A phenylalanine on a helix marks the site this nanobody faces on its target, an ArsC/Spx/MgsR family protein from Lactococcus. Every structure and binding outcome here is computed, and none is measured in an assay.

Target: MIVLYYTLSNSSCRKATKWFETHDINITSKRVSQICKKDLLHALALSNKGFDDILKKRNLSTPLLKNQVNQVHSMSFNEGIDFILKHPELLRVPLIISENKLVLGYNSEDIRVFLSHNHRAVQLLQNKSAY

Starting nanobody: QVQLQESGGGLVQAGGSLRLSCKASGIILRKYNATWYRQAPGKERELVALINSNGQTSTVDSVKGRFTISRDNVQNTVYLEMNNLKPEDTAVYYCNARDNKYNLDYWGQGTQVTVSS

Computed backbone of the complex, before any changes:
């Protein structure tokens, strides 16, 4: 099962949702404010750099978000997790997670990790049919 | 060639303790994010505890204060110390190791934990 965590009025979230629709891949969409600790820990388990991967970039953030991201990086691991659960707006969106895959933000190549071998085979056949 | 082998499960009375072990071969476990999952009959598999490659640990709220995850890098083994066990902790416990840079995802075969009332 693929879960897409989003915020309203976010172009990258809309692009990711459209990509899944175009590829006929079922997803469950949830507001990022609904993220539970279990899913946050699962995202951290799937990340290479932990908080550095899942949090918004400080150089692209408003002064408020930048200060809050800096606070998380100075906290203990579990304090940072608790702070993020209280301030889920610190998370990069879309946050797209399955049992074994994590994608943060929208990138047309990165999102392709959600294509199964069978989906990729079907996509290739559909492209050939257009000729 | 890569193998994760869980051990240490068994039958225990409520309030008791168990220590699960997950010994790895074919990989250097410290380089991975390691997790314990559990699956009770008729339920979805759920994350219980995480230790990342930096050695930071966390547990889900249902086991907070009762379960502790740790790693011994010399023995290439991840542990789950389970204290004050409850009947709802009854499940098959699985060890997992992930390196997402190389899209590697390894699972053990699981060990049964049964907590009697």
């Amino acid at each position: 099962m693929i879960v897409l965590y989003y915020t309203l009025s976010n172009s990258s979230c809309r692009k990711a949702t459209k990509w899944f629709e175009t590829h006929d891949i079922n997803i469950t969409s949830k507001r990022v404010s609904q993220i539970c600790k279990k899913d946050l820990l699962h995202a951290l388990a799937l990340s290479n750099k932990g908080f550095d991967d899942i949090l918004k970039k400080r150089n692209l953030s408003t002064p408020l978000l930048k200060n809050q991201v800096n606070q998380v990086h100075s906290m203990s691991f579990n304090e940072g997790i608790d702070f993020i659960l209280k301030h889920p707006e610190l998370l990069r969106v879309p946050l797209i997670i399955s049992e074994n895959k994590l994608v943060l933000g929208y990138n047309s190549e990165d999102i392709r990790v959600f294509l199964s071998h069978n989906h990729r085979a079907v996509q290739l056949l559909q492209n050939k049919s257009a000729y | 060639q890569v193998q994760l082998q869980e051990s240490g499960g068994g039958l225990v009375q409520a309030g008791g303790s168990l220590r699960l072990s997950c010994k790895a071969s074919g990989i250097i476990l410290r380089k991975y994010n390691a997790t314990w999952y559990r699956q009770a009959p008729g339920k979805e598999r759920e994350l219980v505890a995480l230790i990342n490659s930096n050695g930071q640990t966390s547990t889900v709220d249902s086991v907070k204060g009762r379960f502790t995850i740790s790693r011994d890098n010399v023995q290439n083994t991840v542990y789950l110390e389970m204290n004050n066990l409850k009947p709802e902790d009854t499940a098959v416990y699985y060890c997992n190791a992930r390196d997402n840079k190389y899209n590697l995802d390894y699972w053990g075969q699981g060990t049964q934990v049964t907590v009697s009332s």

Numbering is sequential along each chain, not an antibody scheme. Mutations are always in the binder, and each mutant is built on and compared with the working design, the best so far.

Does Asn33Asp + Ser58Thr + Asp105Glu raise, lower or preserve binding?

Prediction: It lowers binding sharply, leaving no reliable pose. In CDR1, binder Asn33 hydrogen-bonds to the backbone of target Leu44, Ala45 and Ser47, and aspartate lacks its donor group. In CDR2, Ser58 lies against target Leu41 and Phe77 and hydrogen-bonds to Asn78, where threonine adds bulk. Asp105 in CDR3 only grazes the target. No single cause is isolated.

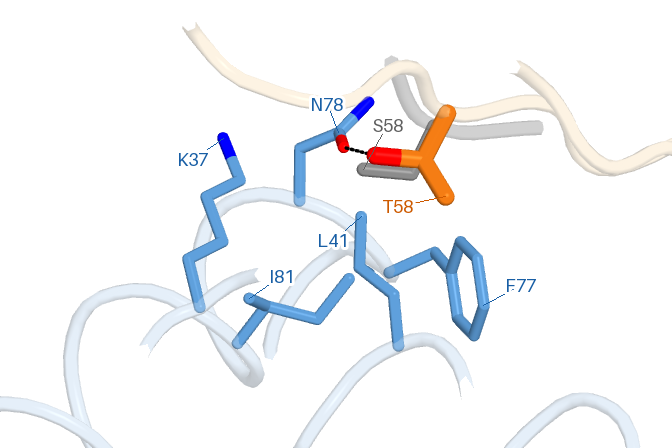
Ser58Thr near target Leu41, Phe77 and Asn78, with the old side chain gray, the new orange and target residues blue. In every panel, a dashed line is a polar contact in that particular model; the text goes by what most predictions agree on, which may be fewer bonds.

Before I order Asn33Asp + Ser58Asp + Arg98Asp, does it hurt binding?

Prediction: Yes, severely, and the pose is uncertain. Binder Arg98 in CDR3 rests on target Leu46 and hydrogen-bonds to the Glu99 backbone. Three new carboxylates beside hydrophobic side chains and backbone oxygens are plausibly costly to bury.

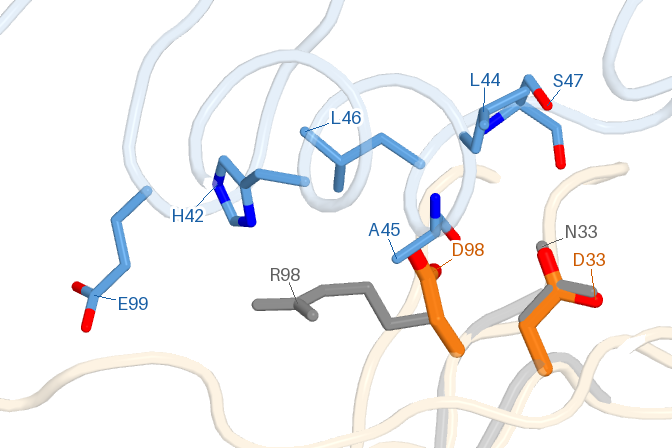
Asn33Asp and Arg98Asp, overlaid on the earlier pose, near target Ala45, Leu46 and Glu99.

Does Leu50Phe + Gln56Ile + Lys101Gly improve the fit to the target?

Prediction: No, binding worsens greatly, with no dependable pose. Binder Leu50 and Gln56, both in CDR2, meet target Phe77, and Leu50 also touches Leu44 and Ala45. A ring may crowd that space, while glycine may loosen CDR3 where Lys101's backbone bonds to target Asn48.

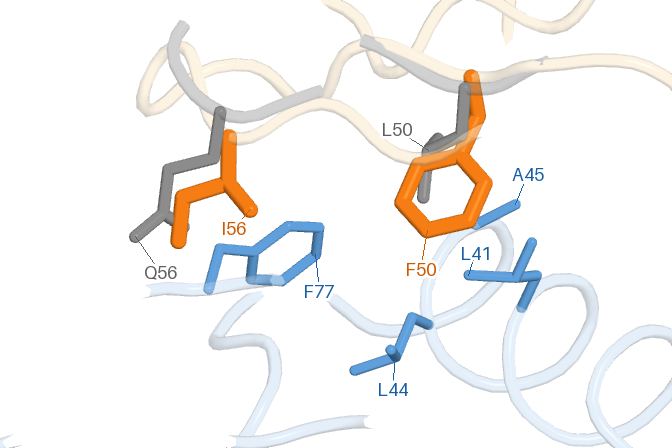
Leu50Phe and Gln56Ile, overlaid on the earlier pose, near target Ala45 and Phe77.

Should I prioritize Arg98Val + Asp99Asn + Lys101Ala?

Prediction: Yes, binding rises, and this becomes the working design. Binder Val98 keeps the hydrophobic contact with target Leu46 but gives up arginine's hydrogen bond. Asn99 makes no lasting contact, and Ala101 only brushes target Asn48. The salt bridge from binder Glu46 to target Lys38 also disappears, so the contacts do not explain the gain.

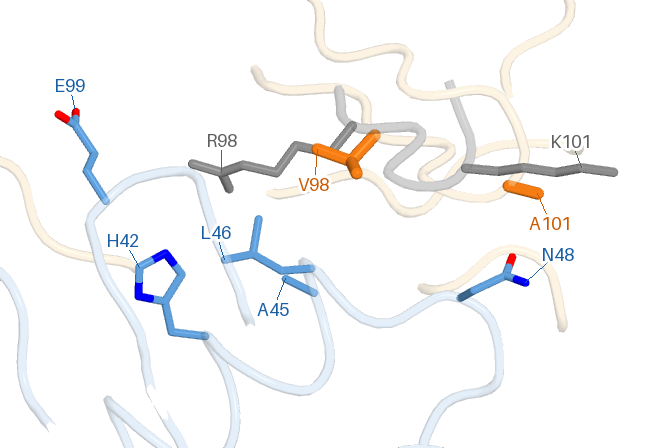
Arg98Val and Lys101Ala near target Leu46, Asn48 and Glu99.

Is it true that Asn52Lys + Thr57Ala + Ser58Lys impairs recognition?

Prediction: Yes, badly, and no trustworthy pose emerges. In CDR2, binder Asn52 skims target Phe77, and Thr57 bonds to target Asn78 through its backbone, which alanine could also do. Long, charged lysines beside Phe77 seem likelier culprits.

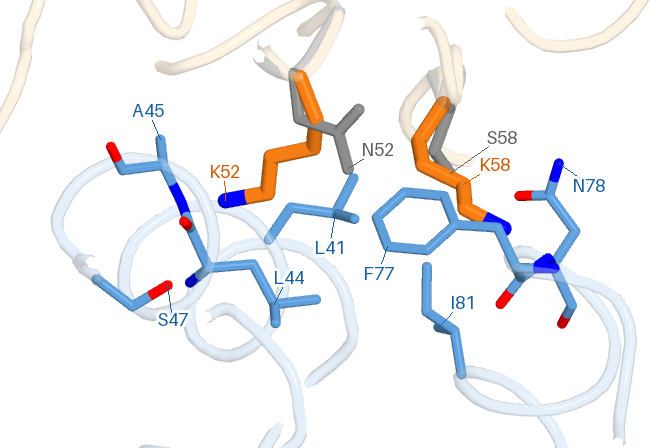
Ser58Lys and Asn52Lys, overlaid on the earlier pose, near target Leu41, Phe77 and Asn78.

Does Leu50Phe + Asn52Asp + Asn100Leu raise, lower or preserve binding?

Prediction: It lowers binding steeply, and the placement is unresolved. Leucine cannot make the side-chain hydrogen bond from binder Asn100, in CDR3, to the target's Leu46 backbone. Extra bulk and charge beside target Phe77 could also be responsible.

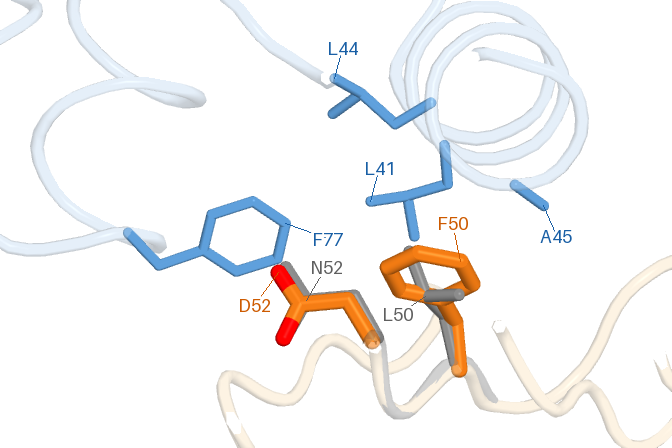
Leu50Phe and Asn52Asp, overlaid on the earlier pose, near target Leu44, Ala45 and Phe77.

Before I order Asn99Leu + Asn100Met + Ala101Lys, does it hurt binding?

Prediction: No, it is essentially neutral, and the working design stays. Binder Met100 trades the hydrogen bond for packing against target Leu46, Lys101 regains the backbone bond to target Asn48, and Leu99 finds no steady partner. Asparagine at binder position 100 therefore looks dispensable.

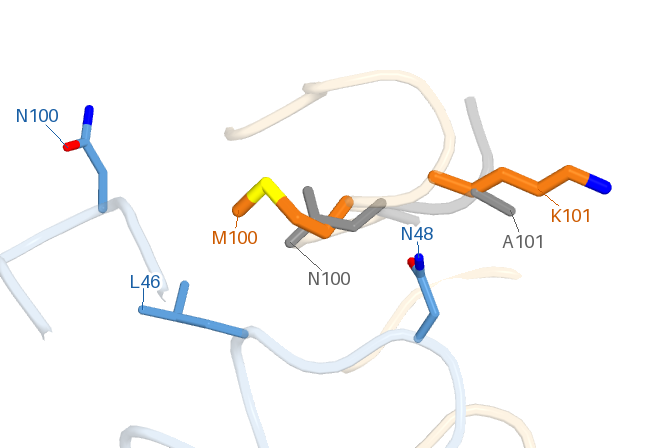
Asn100Met and Ala101Lys near target Leu46 and Asn48.

Does Asn33Arg + Thr57Ile + Thr59Ser improve the fit?

Prediction: No, binding worsens greatly, without a credible pose. Arginine can donate hydrogen bonds but may be too long to replace binder Asn33 against target Ala45 and Ser47. The CDR2 threonines bond through their backbones to target Asn78 and Lys37, so their side chains may matter less.

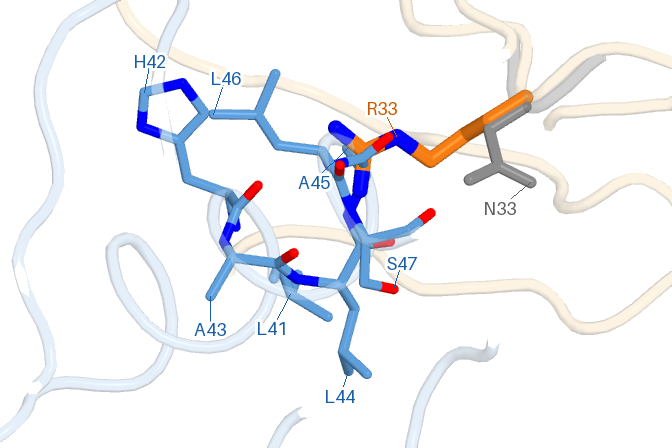
Asn33Arg, overlaid on the earlier pose, near target Leu44, Ala45 and Ser47.

Should I prioritize Thr57Ala + Val98Arg + Ala101Arg?

Prediction: There is no particular reason to, as binding is about unchanged. Binder Ala57 keeps the backbone bond to target Asn78, Arg98 again reaches the target's Glu99 backbone, and Arg101 grazes target Asn48. The salt bridge to target Lys38 returns too. Added contacts bring no net gain, and the mutant is not kept.

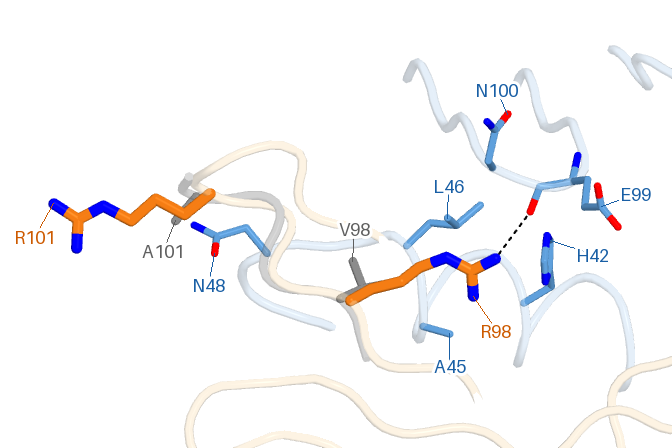
Val98Arg and Ala101Arg near target Leu46, Asn48 and Glu99.

Is it true that Asn52Asp + Ser58Asp + Val98Lys impairs recognition?

Prediction: Yes, severely, and the pose is unreliable. Since arginine is tolerated at binder position 98, lysine beside target Leu46 is the weaker suspect. The aspartates would bring charge to target Leu41 and Phe77, which cannot compensate for it.

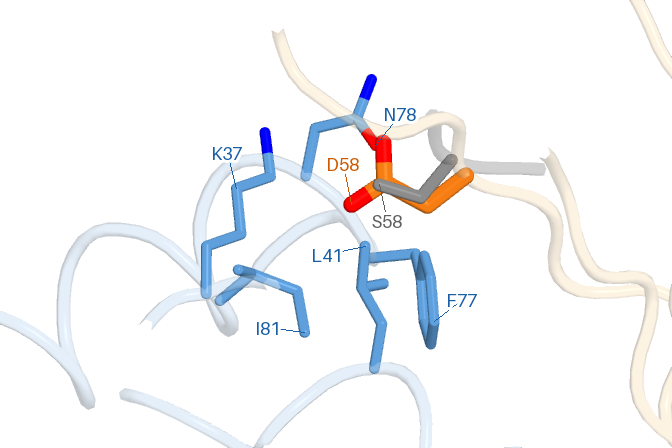
Ser58Asp near target Leu41, Phe77 and Asn78.

Does Asn33Leu + Asn52Lys + Val98Asn raise, lower or preserve binding?

Prediction: It lowers binding drastically, with no settled pose. Leucine roughly matches binder Asn33 in size, but its side chain cannot hydrogen-bond to the target backbone. The other mutations put polar groups beside target Phe77 and Leu46, so all three may contribute.

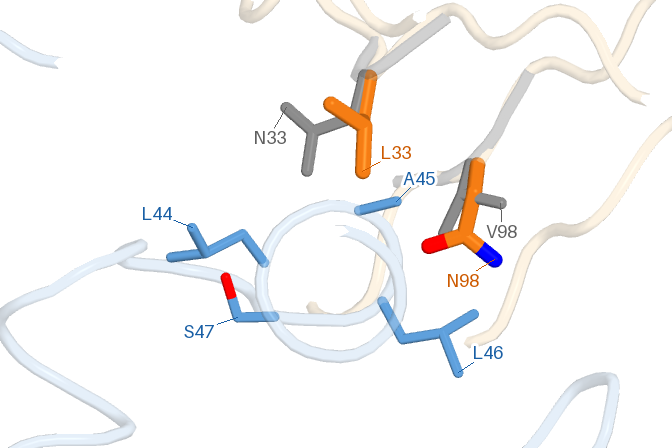
Asn33Leu and Val98Asn, overlaid on the earlier pose, near target Ala45, Leu46 and Ser47.

Before I order Asn54Arg + Gln56Glu + Asn100Ala, does it hurt binding?

Prediction: No, it helps, and this becomes the working design. In CDR2, binder Arg54 lightly touches target Asn48, Lys49 and Gly50, whereas asparagine had no steady contact. Glu56 still rests on target Phe77. Ala100 loses the bond to target Leu46 and settles against Ser47 and Asn48. A small side chain may suit that loop, but no mutation earns the credit alone.

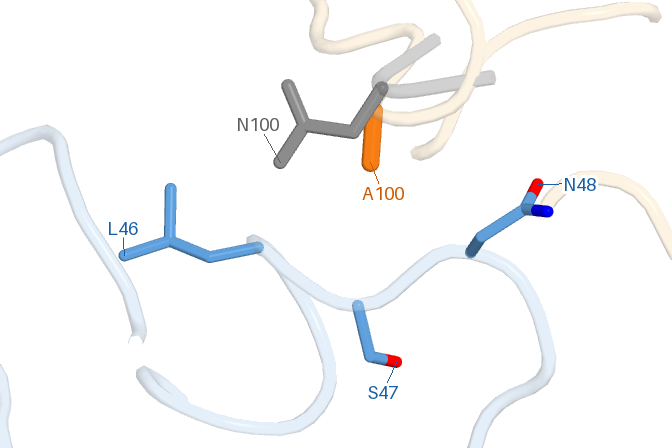
Asn100Ala near target Leu46, Ser47 and Asn48.

Does Asn33Trp + Arg54Trp + Ala100Thr improve the fit?

Prediction: No, binding worsens greatly, and the pose is in doubt. All three lie near the target stretch from Leu44 to Gly50. Tryptophan probably cannot reproduce binder Asn33's backbone bonds, and the ring at 54 or the branch at 100 may add crowding.

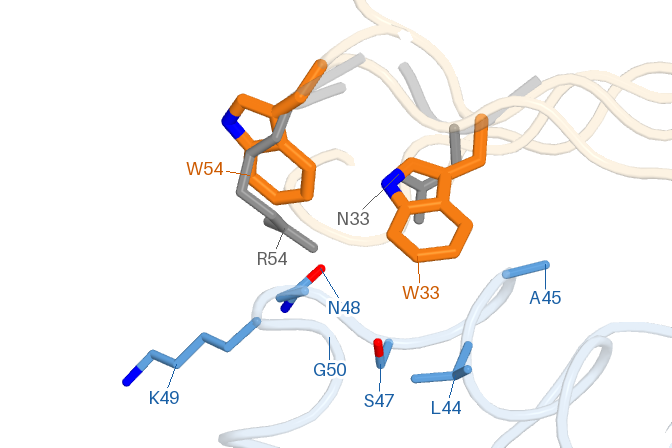
Asn33Trp and Arg54Trp near target Ala45, Ser47, Asn48 and Lys49.

Should I prioritize Thr57Ser + Ser58Ile + Asp105Val?

Prediction: No, binding falls. Binder Ile58 packs more widely, reaching target Ile81, but loses serine's hydrogen bond to target Asn78. Ser57 keeps its backbone bond, while Val105 and binder Trp107 engage target Asn100. Binder Thr59 loses its bond to target Lys37, and Leu47 leaves target His42. The new contacts apparently do not repay these losses.

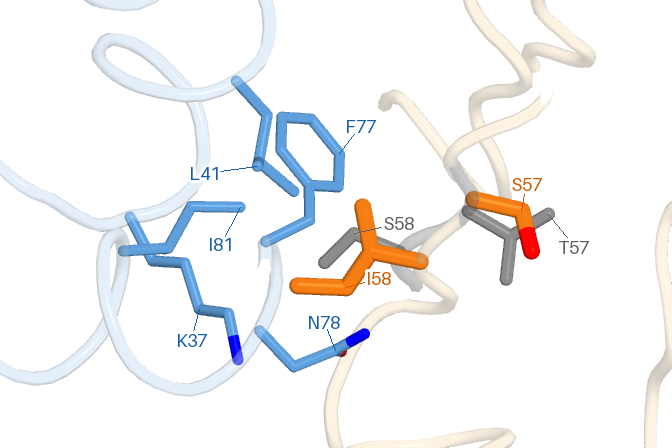
Ser58Ile and Thr57Ser near target Lys37, Phe77, Asn78 and Ile81.

Is it true that Glu56Val + Thr57Trp + Ala100Leu impairs recognition?

Prediction: Yes, greatly. Yet binder Val56 still touches target Phe77, Trp57 keeps the backbone bond to target Asn78, and Leu100 shifts from target Ser47 and Asn48 to Leu46, a partner it shares with the tolerated methionine. These contacts do not explain so large a drop.

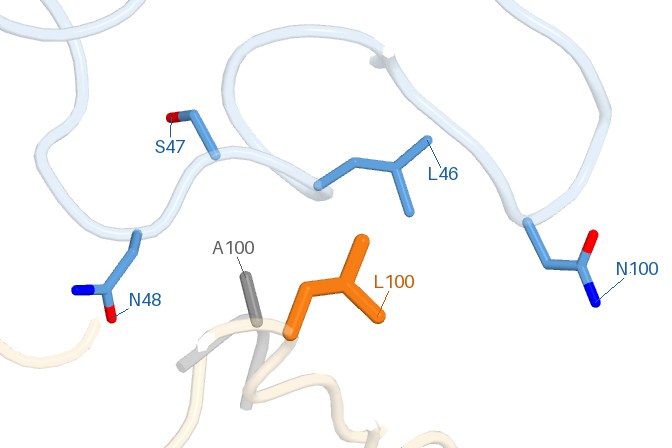
Ala100Leu near target Leu46, Ser47 and Asn48.

The best design overall carries Arg98Val + Asp99Asn + Lys101Ala and Asn54Arg + Gln56Glu + Asn100Ala. It has a confidently modelled interface and is predicted to bind better than the start.

Final nanobody: QVQLQESGGGLVQAGGSLRLSCKASGIILRKYNATWYRQAPGKERELVALINSRGETSTVDSVKGRFTISRDNVQNTVYLEMNNLKPEDTAVYYCNAVNAAYNLDYWGQGTQVTVSS

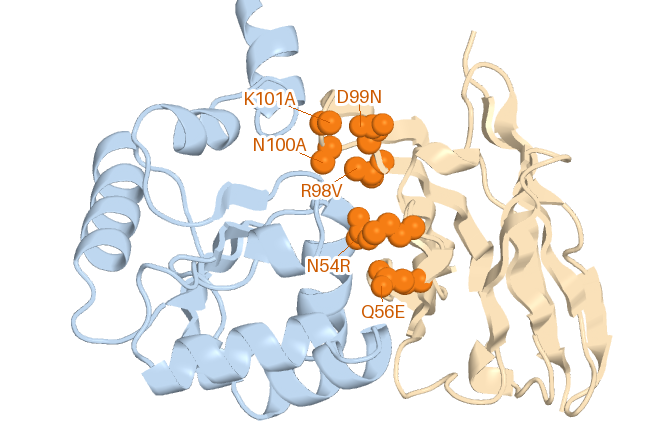
The final complex, with the target pale blue, the binder pale orange and side chains that differ from the start as orange spheres.

For this target, the predictions favor a compact hydrogen-bond donor, asparagine, at binder position 33, facing the target backbone at Leu44, Ala45 and Ser47. Around target Leu41 and Phe77, they favor leucine at 50, neutral asparagine at 52 and a small serine at 58 that bonds to target Asn78. Every mutant altering any of these four fares worse, though always alongside other mutations, so bulk or charge there is best avoided.

Binder positions 57 and 59 bond through their backbones. In the framework, never mutated here, Leu47 covers target Leu41 and His42, while Arg45 and Asp61 pair with target Glu99 and Lys37. There is more freedom at 56, where glutamine or glutamate lies on target Phe77, and in CDR3, where valine or arginine at 98 covers target Leu46. The favored combination has valine at 98, alanine at 100 and 101, and arginine at 54 near the target's loop.